Target, an ATP synthase F1 delta/epsilon subunit N-terminal domain-containing protein from Bacteroidales: MGTKNIILNLSSPEKALSGVEVQRVTLPGENGRFTVLYGHAPIISTLAEGDILYTAADGKETVQHIKSGFVEVRDNIVSVSAEMQ

Starting design, a 74-residue minibinder: MTKEEYRREFLKLAREIREGDPEAERRLKELLREIKREVEDPERLFRAFLEYARKRGRFYRIVRRLVREVRGEQ

Co-folded model of the target and the binder:
Amino acid sequence: MGTKNIILNLSSPEKALSGVEVQRVTLPGENGRFTVLYGHAPIISTLAEGDILYTAADGKETVQHIKSGFVEVRDNIVSVSAEMQ
Amino acid sequence: MTKEEYRREFLKLAREIREGDPEAERRLKELLREIKREVEDPERLFRAFLEYARKRGRFYRIVRRLVREVRGEQ
């Protein structure tokens, strides 16, 4: 599907990913799971324990479990800071 | 340092405080001071840190105290 991509930055004390082009990111929000696509309104939110799912530009899906964290969405950039263990 | 990097450092210090590192609280205060000096809207980060800490008892008391102290500095 021809979708516009967003940029995912994922950071934790253990590792960091930056500048990853993705079609979508699904996040375990404190009030429920939610998905970020191109054009999402700016938000800052805390994340509960659960899985981050993201779909790369080539369609590959990746699952990353987290214990807690933050997300900021702004200008089609999704910035996650998380504790993975 | 970017906002993402400040959030990462905060999480690292939260873990160190949980693990009993005697210097971690001092380093957290220093991080908050740096944010106040260097970030355009430090209150957005302070509020995010407080929200993160809210469900984490003793850690929340530490973060609340340190943010209050840093807010009062000129």

The site consists mostly of beta strands. On the target, F70 offers an aromatic surface, with S68, E72 and the S79 to E83 stretch nearby, while loops contribute P13, E14 and E30. The binder meets it with helices 1 and 3. All structures and outcomes here are computed predictions, and no binding was measured. Each variant is compared with the baseline, the best design so far.

## Variant 1: R7K

Binder R7, in helix 1, lies against target F70, E72 and S81 and forms a salt bridge with E72. With lysine there, predicted binding is weaker. The complex has no reliable pose, so the cause is unclear, but keeping the positive charge is not enough.

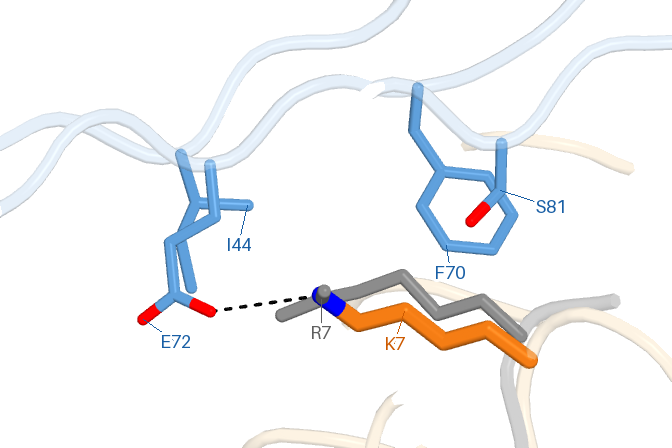
R7K beside target F70, E72 and S81, with the old side chain gray, the new one orange and the target's residues blue. Only one of the repeated predictions is pictured each time, with dashes for its possible hydrogen bonds; the text goes by what most predictions agree on, which may be fewer bonds.

## Variant 2: E4K, R44Q, R56L

Binder E4 grazes target S79 and S81, and loop residue R56 grazes S68. R44, in helix 3, pairs with target E72 but sits near the like charge of R74. The variant ranks worse. Its placement is uncertain, and the three charge changes cannot be judged separately.

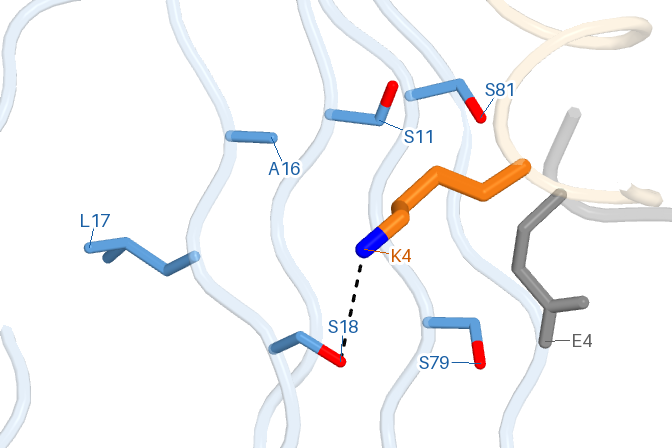
E4K near target S11, S79 and S81.

## Variant 3: R7N, L11I, F49E

Binder R7, L11 and F49 all rest on target F70, with L11 also reaching S81 and A82. These replacements are expected to reduce affinity. No dependable pose emerges, though putting a carboxylate where a ring met F70 is one plausible cost.

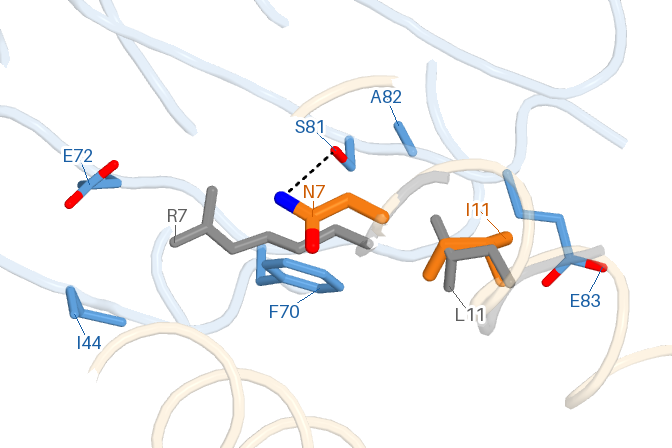
L11I and R7N near target F70, E72, S81 and A82.

## Variant 4: R18H, F49L

Binder R18, in helix 1, forms a salt bridge with target E83, and F49, in helix 3, touches F70. The pair is inferior by the score, with no settled pose. Histidine is shorter and mostly neutral, and leucine lacks a ring, so either could be responsible.

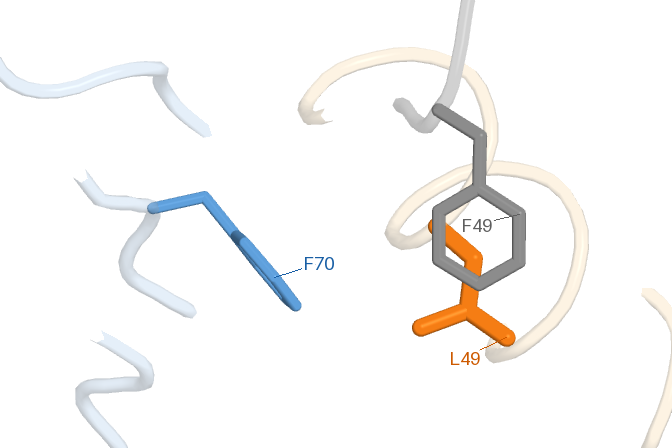
F49L beside target F70.

## Variant 5: L11R, R18K, A48S

Binder L11 and A48 make nonpolar contact with target F70, while R18 pairs with E83. Predicted binding weakens, and the binder cannot be placed reliably. Added polarity around the ring may be to blame, although the lysine could contribute.

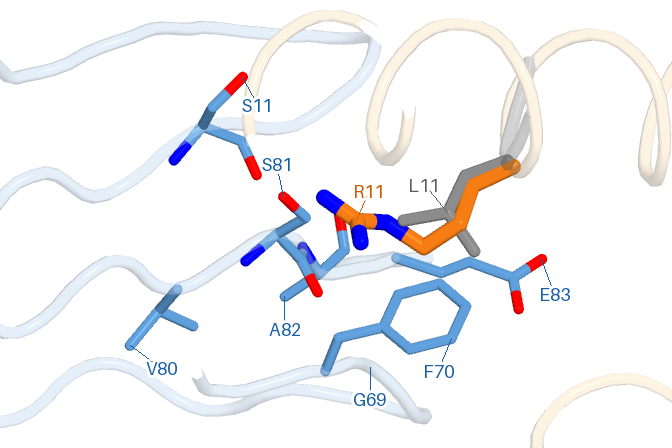
L11R, laid onto the baseline's pose, near target F70, S81 and A82.

## Variant 6: L11F, E19R, Y52F

Binder L11 covers target F70, S81 and A82, and E19 has no lasting partner. Y52, in helix 3, leans on target S68 and F70 and hydrogen bonds to S68. This combination ranks worse, and its pose is doubtful. Phenylalanine lacks tyrosine's hydroxyl, but that loss is not isolated.

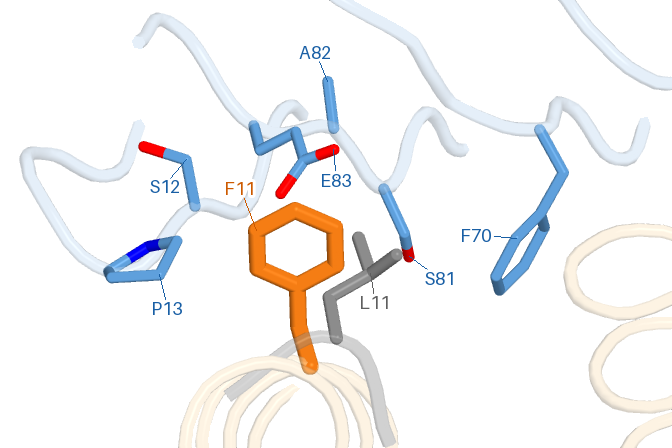
L11F near target F70, S81 and A82.

## Variant 7: L11Q, R44Q, F49H

Binder L11 and F49 flank target F70, and R44 pairs with E72. Affinity is expected to fall. There is no trustworthy pose to inspect, but more polar neighbors may suit F70 poorly.

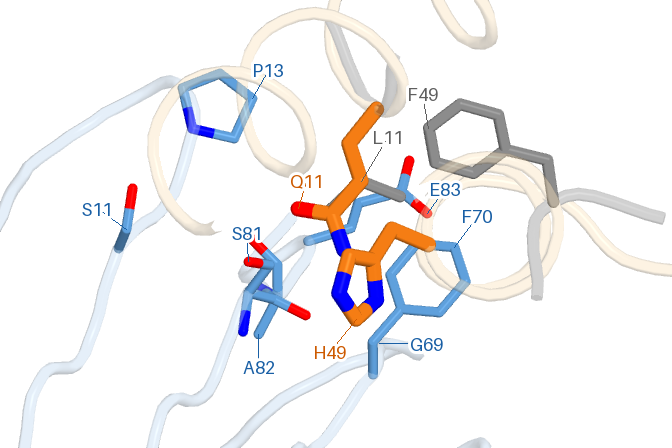
L11Q and F49H, laid onto the baseline's pose, around target F70, S81 and A82.

## Variant 8: L11F

Here only binder L11 changes, where it meets target F70, S81 and A82. Phenylalanine is inferior by the score and yields no reliable pose. Since it is also hydrophobic, side-chain shape probably matters here.

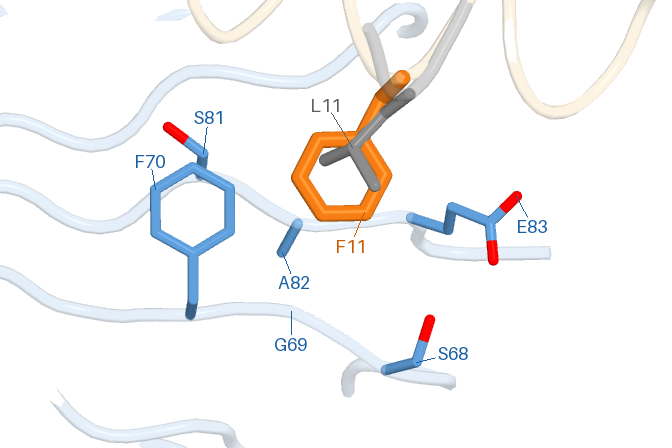
L11F alone, near target G69, F70, S81 and A82.

## Variant 9: R8I, F10T, R44P

Binder R8 rests on target S12, F10 on F70, and R44 pairs with E72. The result is weaker predicted binding and an uncertain pose. Threonine offers less nonpolar surface than phenylalanine and proline can disturb a helix, but neither is tested alone.

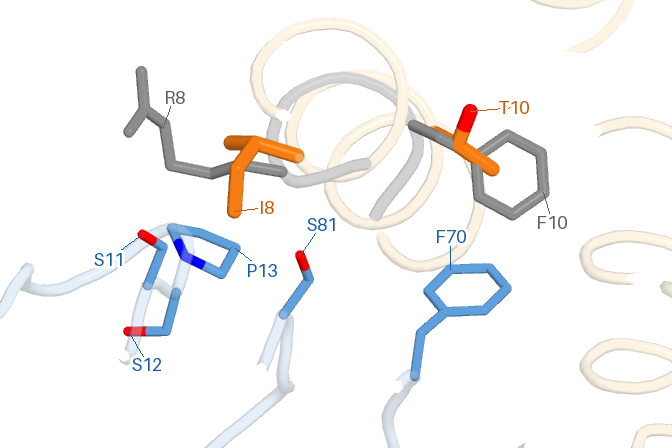
R8I and F10T near target S12, P13 and F70.

## Variant 10: L11E

Glutamate takes the place of binder L11 against target F70, S81 and A82. It ranks worse, leaving the binding mode unresolved. Like the other replacements tried here, it may fail to reproduce leucine's nonpolar fit, and it also brings negative charge near target E83.

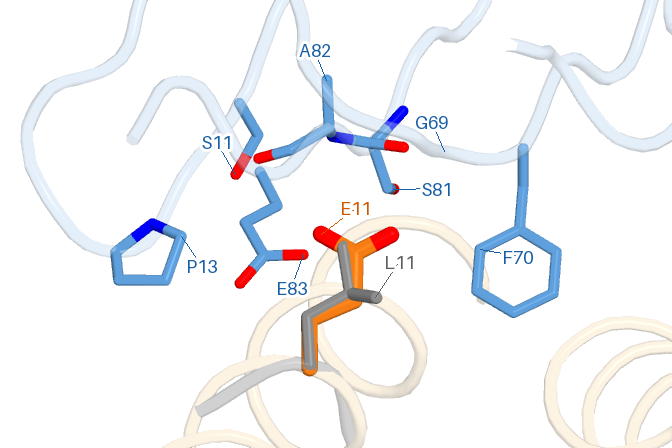
L11E, laid onto the baseline's pose, near target F70, A82 and E83.

## Variant 11: R7E, F49Y

Binder R7 pairs with target E72 and, like F49, touches F70. Together the replacements are expected to reduce affinity. Without a credible pose, repulsion from E72 and a poorly accommodated hydroxyl both remain conjectures.

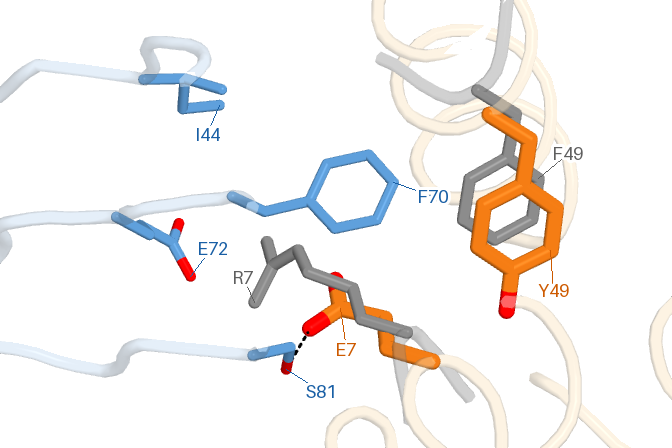
R7E and F49Y near target F70 and E72.

## Variant 12: R8H, A48F, R56L

Binder R8 contacts target S12, A48 contacts F70, and R56 only brushes S68. The set is inferior by the score and has no well-defined pose. A ring in place of alanine's methyl group may crowd the interface, though the other replacements could matter too.

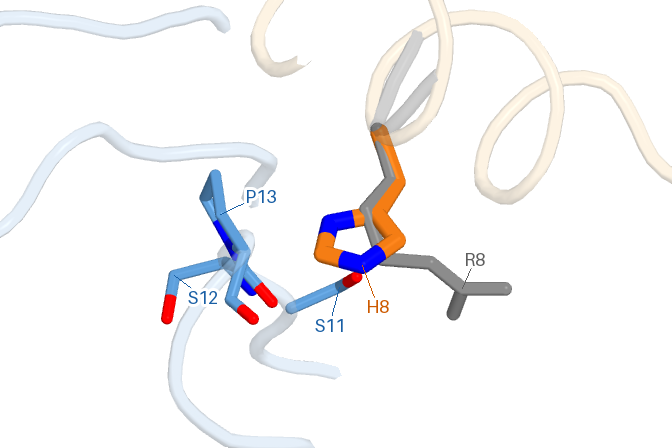
R8H, laid onto the baseline's pose, beside target S11, S12 and P13.

## Variant 13: R7K, L11F

Binder R7 and L11 lie a helical turn apart, both against target F70 and S81. Predicted binding is weaker, with no dependable placement. Each replacement ranks worse alone, and neither compensates for the other.

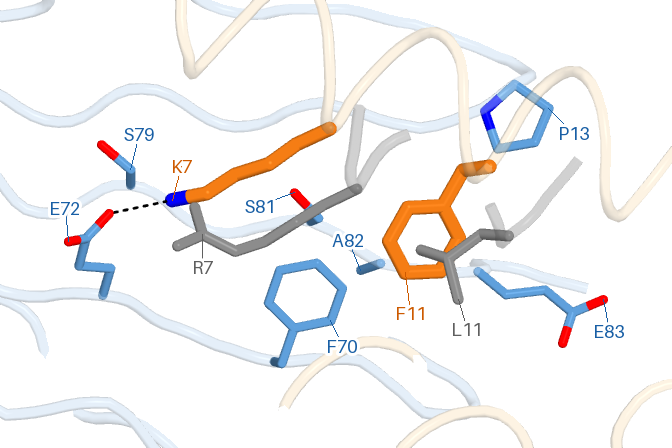
L11F and R7K near target F70, E72 and S81.

## Variant 14: E4Q, R7M

Binder E4 makes only glancing contact with target S79 and S81, while R7 spans F70, E72 and S81. Predicted binding is far stronger, and this variant becomes the baseline.

Binder Q4 hydrogen bonds to the backbone of target N9 and V80, lies against S79 and V80, and makes a backbone hydrogen bond with S81. M7 rests on target F70. Elsewhere, binder K3 gains a salt bridge with target E72, and L11 reaches E83.

Unlike glutamate, glutamine can donate as well as accept hydrogen bonds, which suits exposed strand backbone. Methionine offers F70 a flexible, uncharged surface. Both probably help, but their shares are unknown.

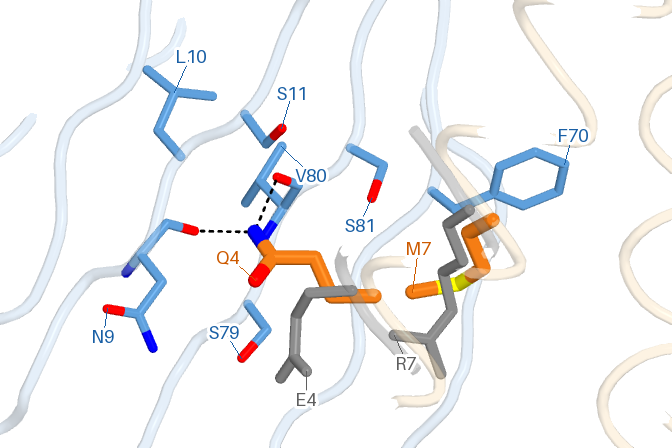
E4Q and R7M with target N9, F70, S79, V80 and S81.

## Variant 15: A48H

Binder A48 presents a methyl group to target F70. Histidine ranks far worse. It touches target I44 as well as F70, and binder M7 also reaches I44, but L11 loses target E83. The larger side chain may shift the helices, which would fit the earlier result with phenylalanine. Extra contact does not guarantee a better fit.

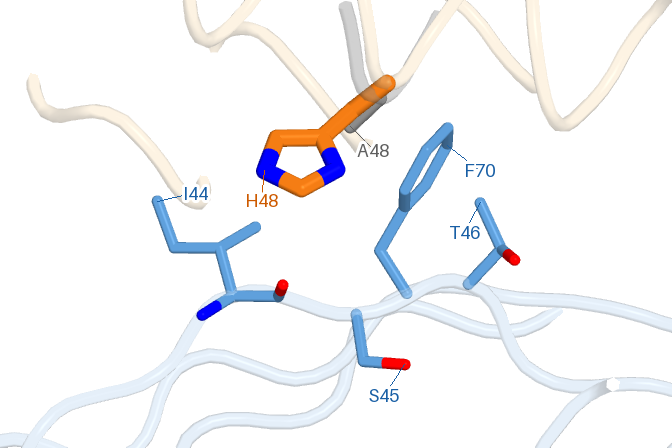
A48H beside target I44, T46 and F70.

## Variant 16: R18V, Y52T

In this baseline, binder R18 pairs with target E83, while Y52 hydrogen bonds to S68 and E83 and lies on S68 and F70. The replacements are expected to reduce affinity sharply, and no convincing pose remains. Both new side chains are short and beta-branched, so lost reach and less stable helices are plausible causes.

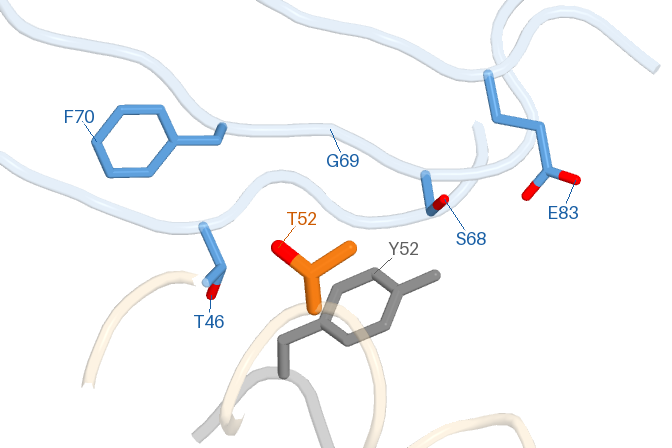
Y52T near target S68, F70 and E83.

## Variant 17: K3T

Binder K3, at the start of helix 1, touches target I44 and forms a salt bridge with E72, close to the positive R74. Threonine is superior by the score and is carried forward.

T3 still touches target E72. Binder M7 gains target S81, while Q4 no longer packs against V80, nor L11 against E83. The salt bridge is dispensable, perhaps because repulsion from R74 offsets its benefit.

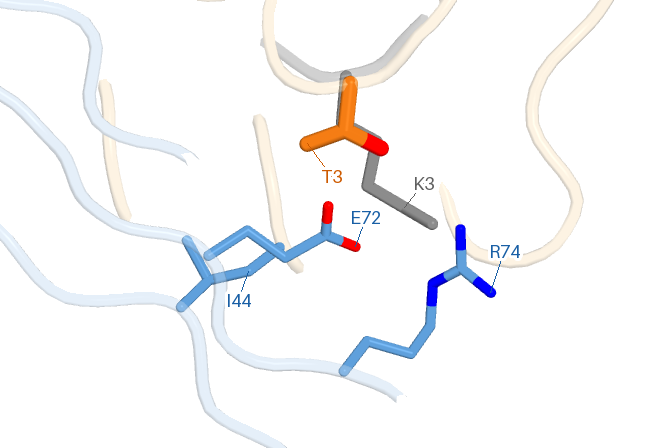
K3T with target I44, E72 and R74.

## Variant 18: R15Q, A24G, Y52W

Binder R15 forms salt bridges with target E14 and E83, and A24, in helix 2, has no steady target contact. Y52 hydrogen bonds to target S68 and lies on S68 and F70. The trio is expected to enhance affinity, and all three enter the baseline.

Binder W52 keeps those contacts and adds target G69. Q15 only skims target P13 and E14, and G24 stays off the interface. A broader ring over glycine, which has no side chain in the way, may explain the gain, but no variant isolates it.

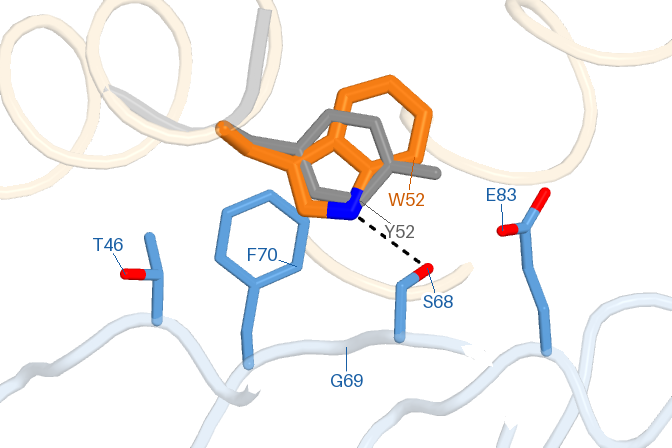
Y52W against target S68, G69 and F70.

## Variant 19: F10L, R44Q

Binder F10 touches target F70, and R44 now rests on target I44. Predicted binding is much weaker. Binder Q44 retains I44, but L10 has no steady target contact. New contacts from binder R8 to target P13, W52 to T46 and R56 to S68 do not compensate. Lost coverage of F70 is the likelier cause, although R44Q appears only in variants that rank worse.

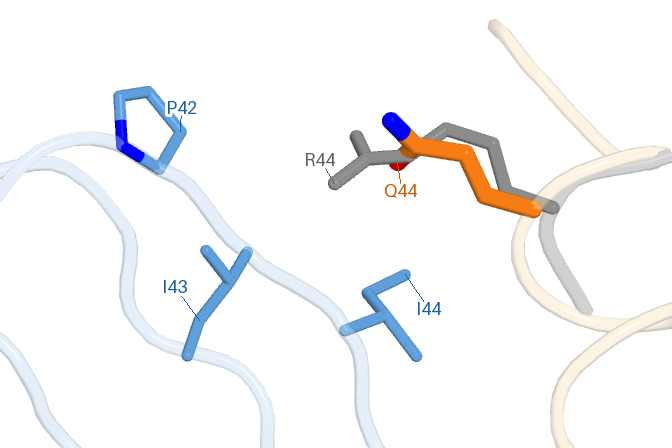
R44Q beside target P42, I43 and I44.

## What this target favors

The best design is variant 18, which carries K3T, E4Q, R7M, R15Q, A24G and Y52W. It ranks far better than the start, and its interface is predicted with confidence.

Final sequence: MTTQEYMREFLKLAQEIREGDPEGERRLKELLREIKREVEDPERLFRAFLEWARKRGRFYRIVRRLVREVRGEQ

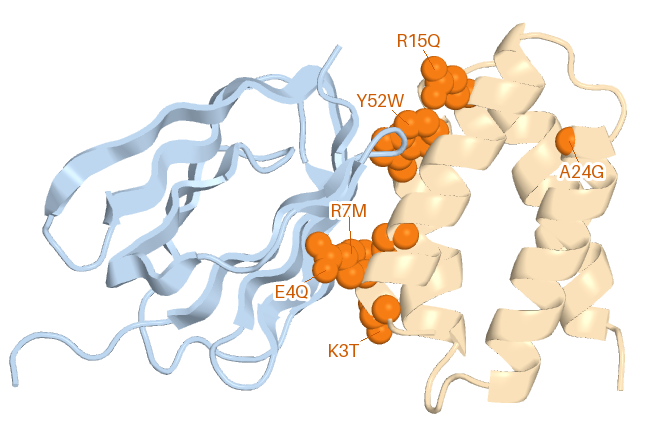
The final complex, with the target pale blue, the binder pale orange and side chains that differ from the start as orange spheres.

The predictions favor a close, largely nonpolar enclosure of target F70. The binder supplies flexible methionine at 7, leucine at 11, small alanine at 48 and aromatic rings at 10, 49 and 52. The evidence is most direct for L11 and A48, where single replacements rank worse.

Around that core, they favor hydrogen-bonding groups that match the strands: binder Q4 at the backbone of target N9 and V80, and W52 at S68. Binder R8 bonds to the backbone of target S12 and P13, and K55 pairs with target E30, though neither is tested alone. Binder position 3 does better with small, neutral threonine than with lysine.

The predictions argue against bulk at binder position 48, a ring or an acid at 11, and probably smaller side chains at 10 and 52. Salt bridges to target E72 and E14 need not be preserved, as the best design does without them.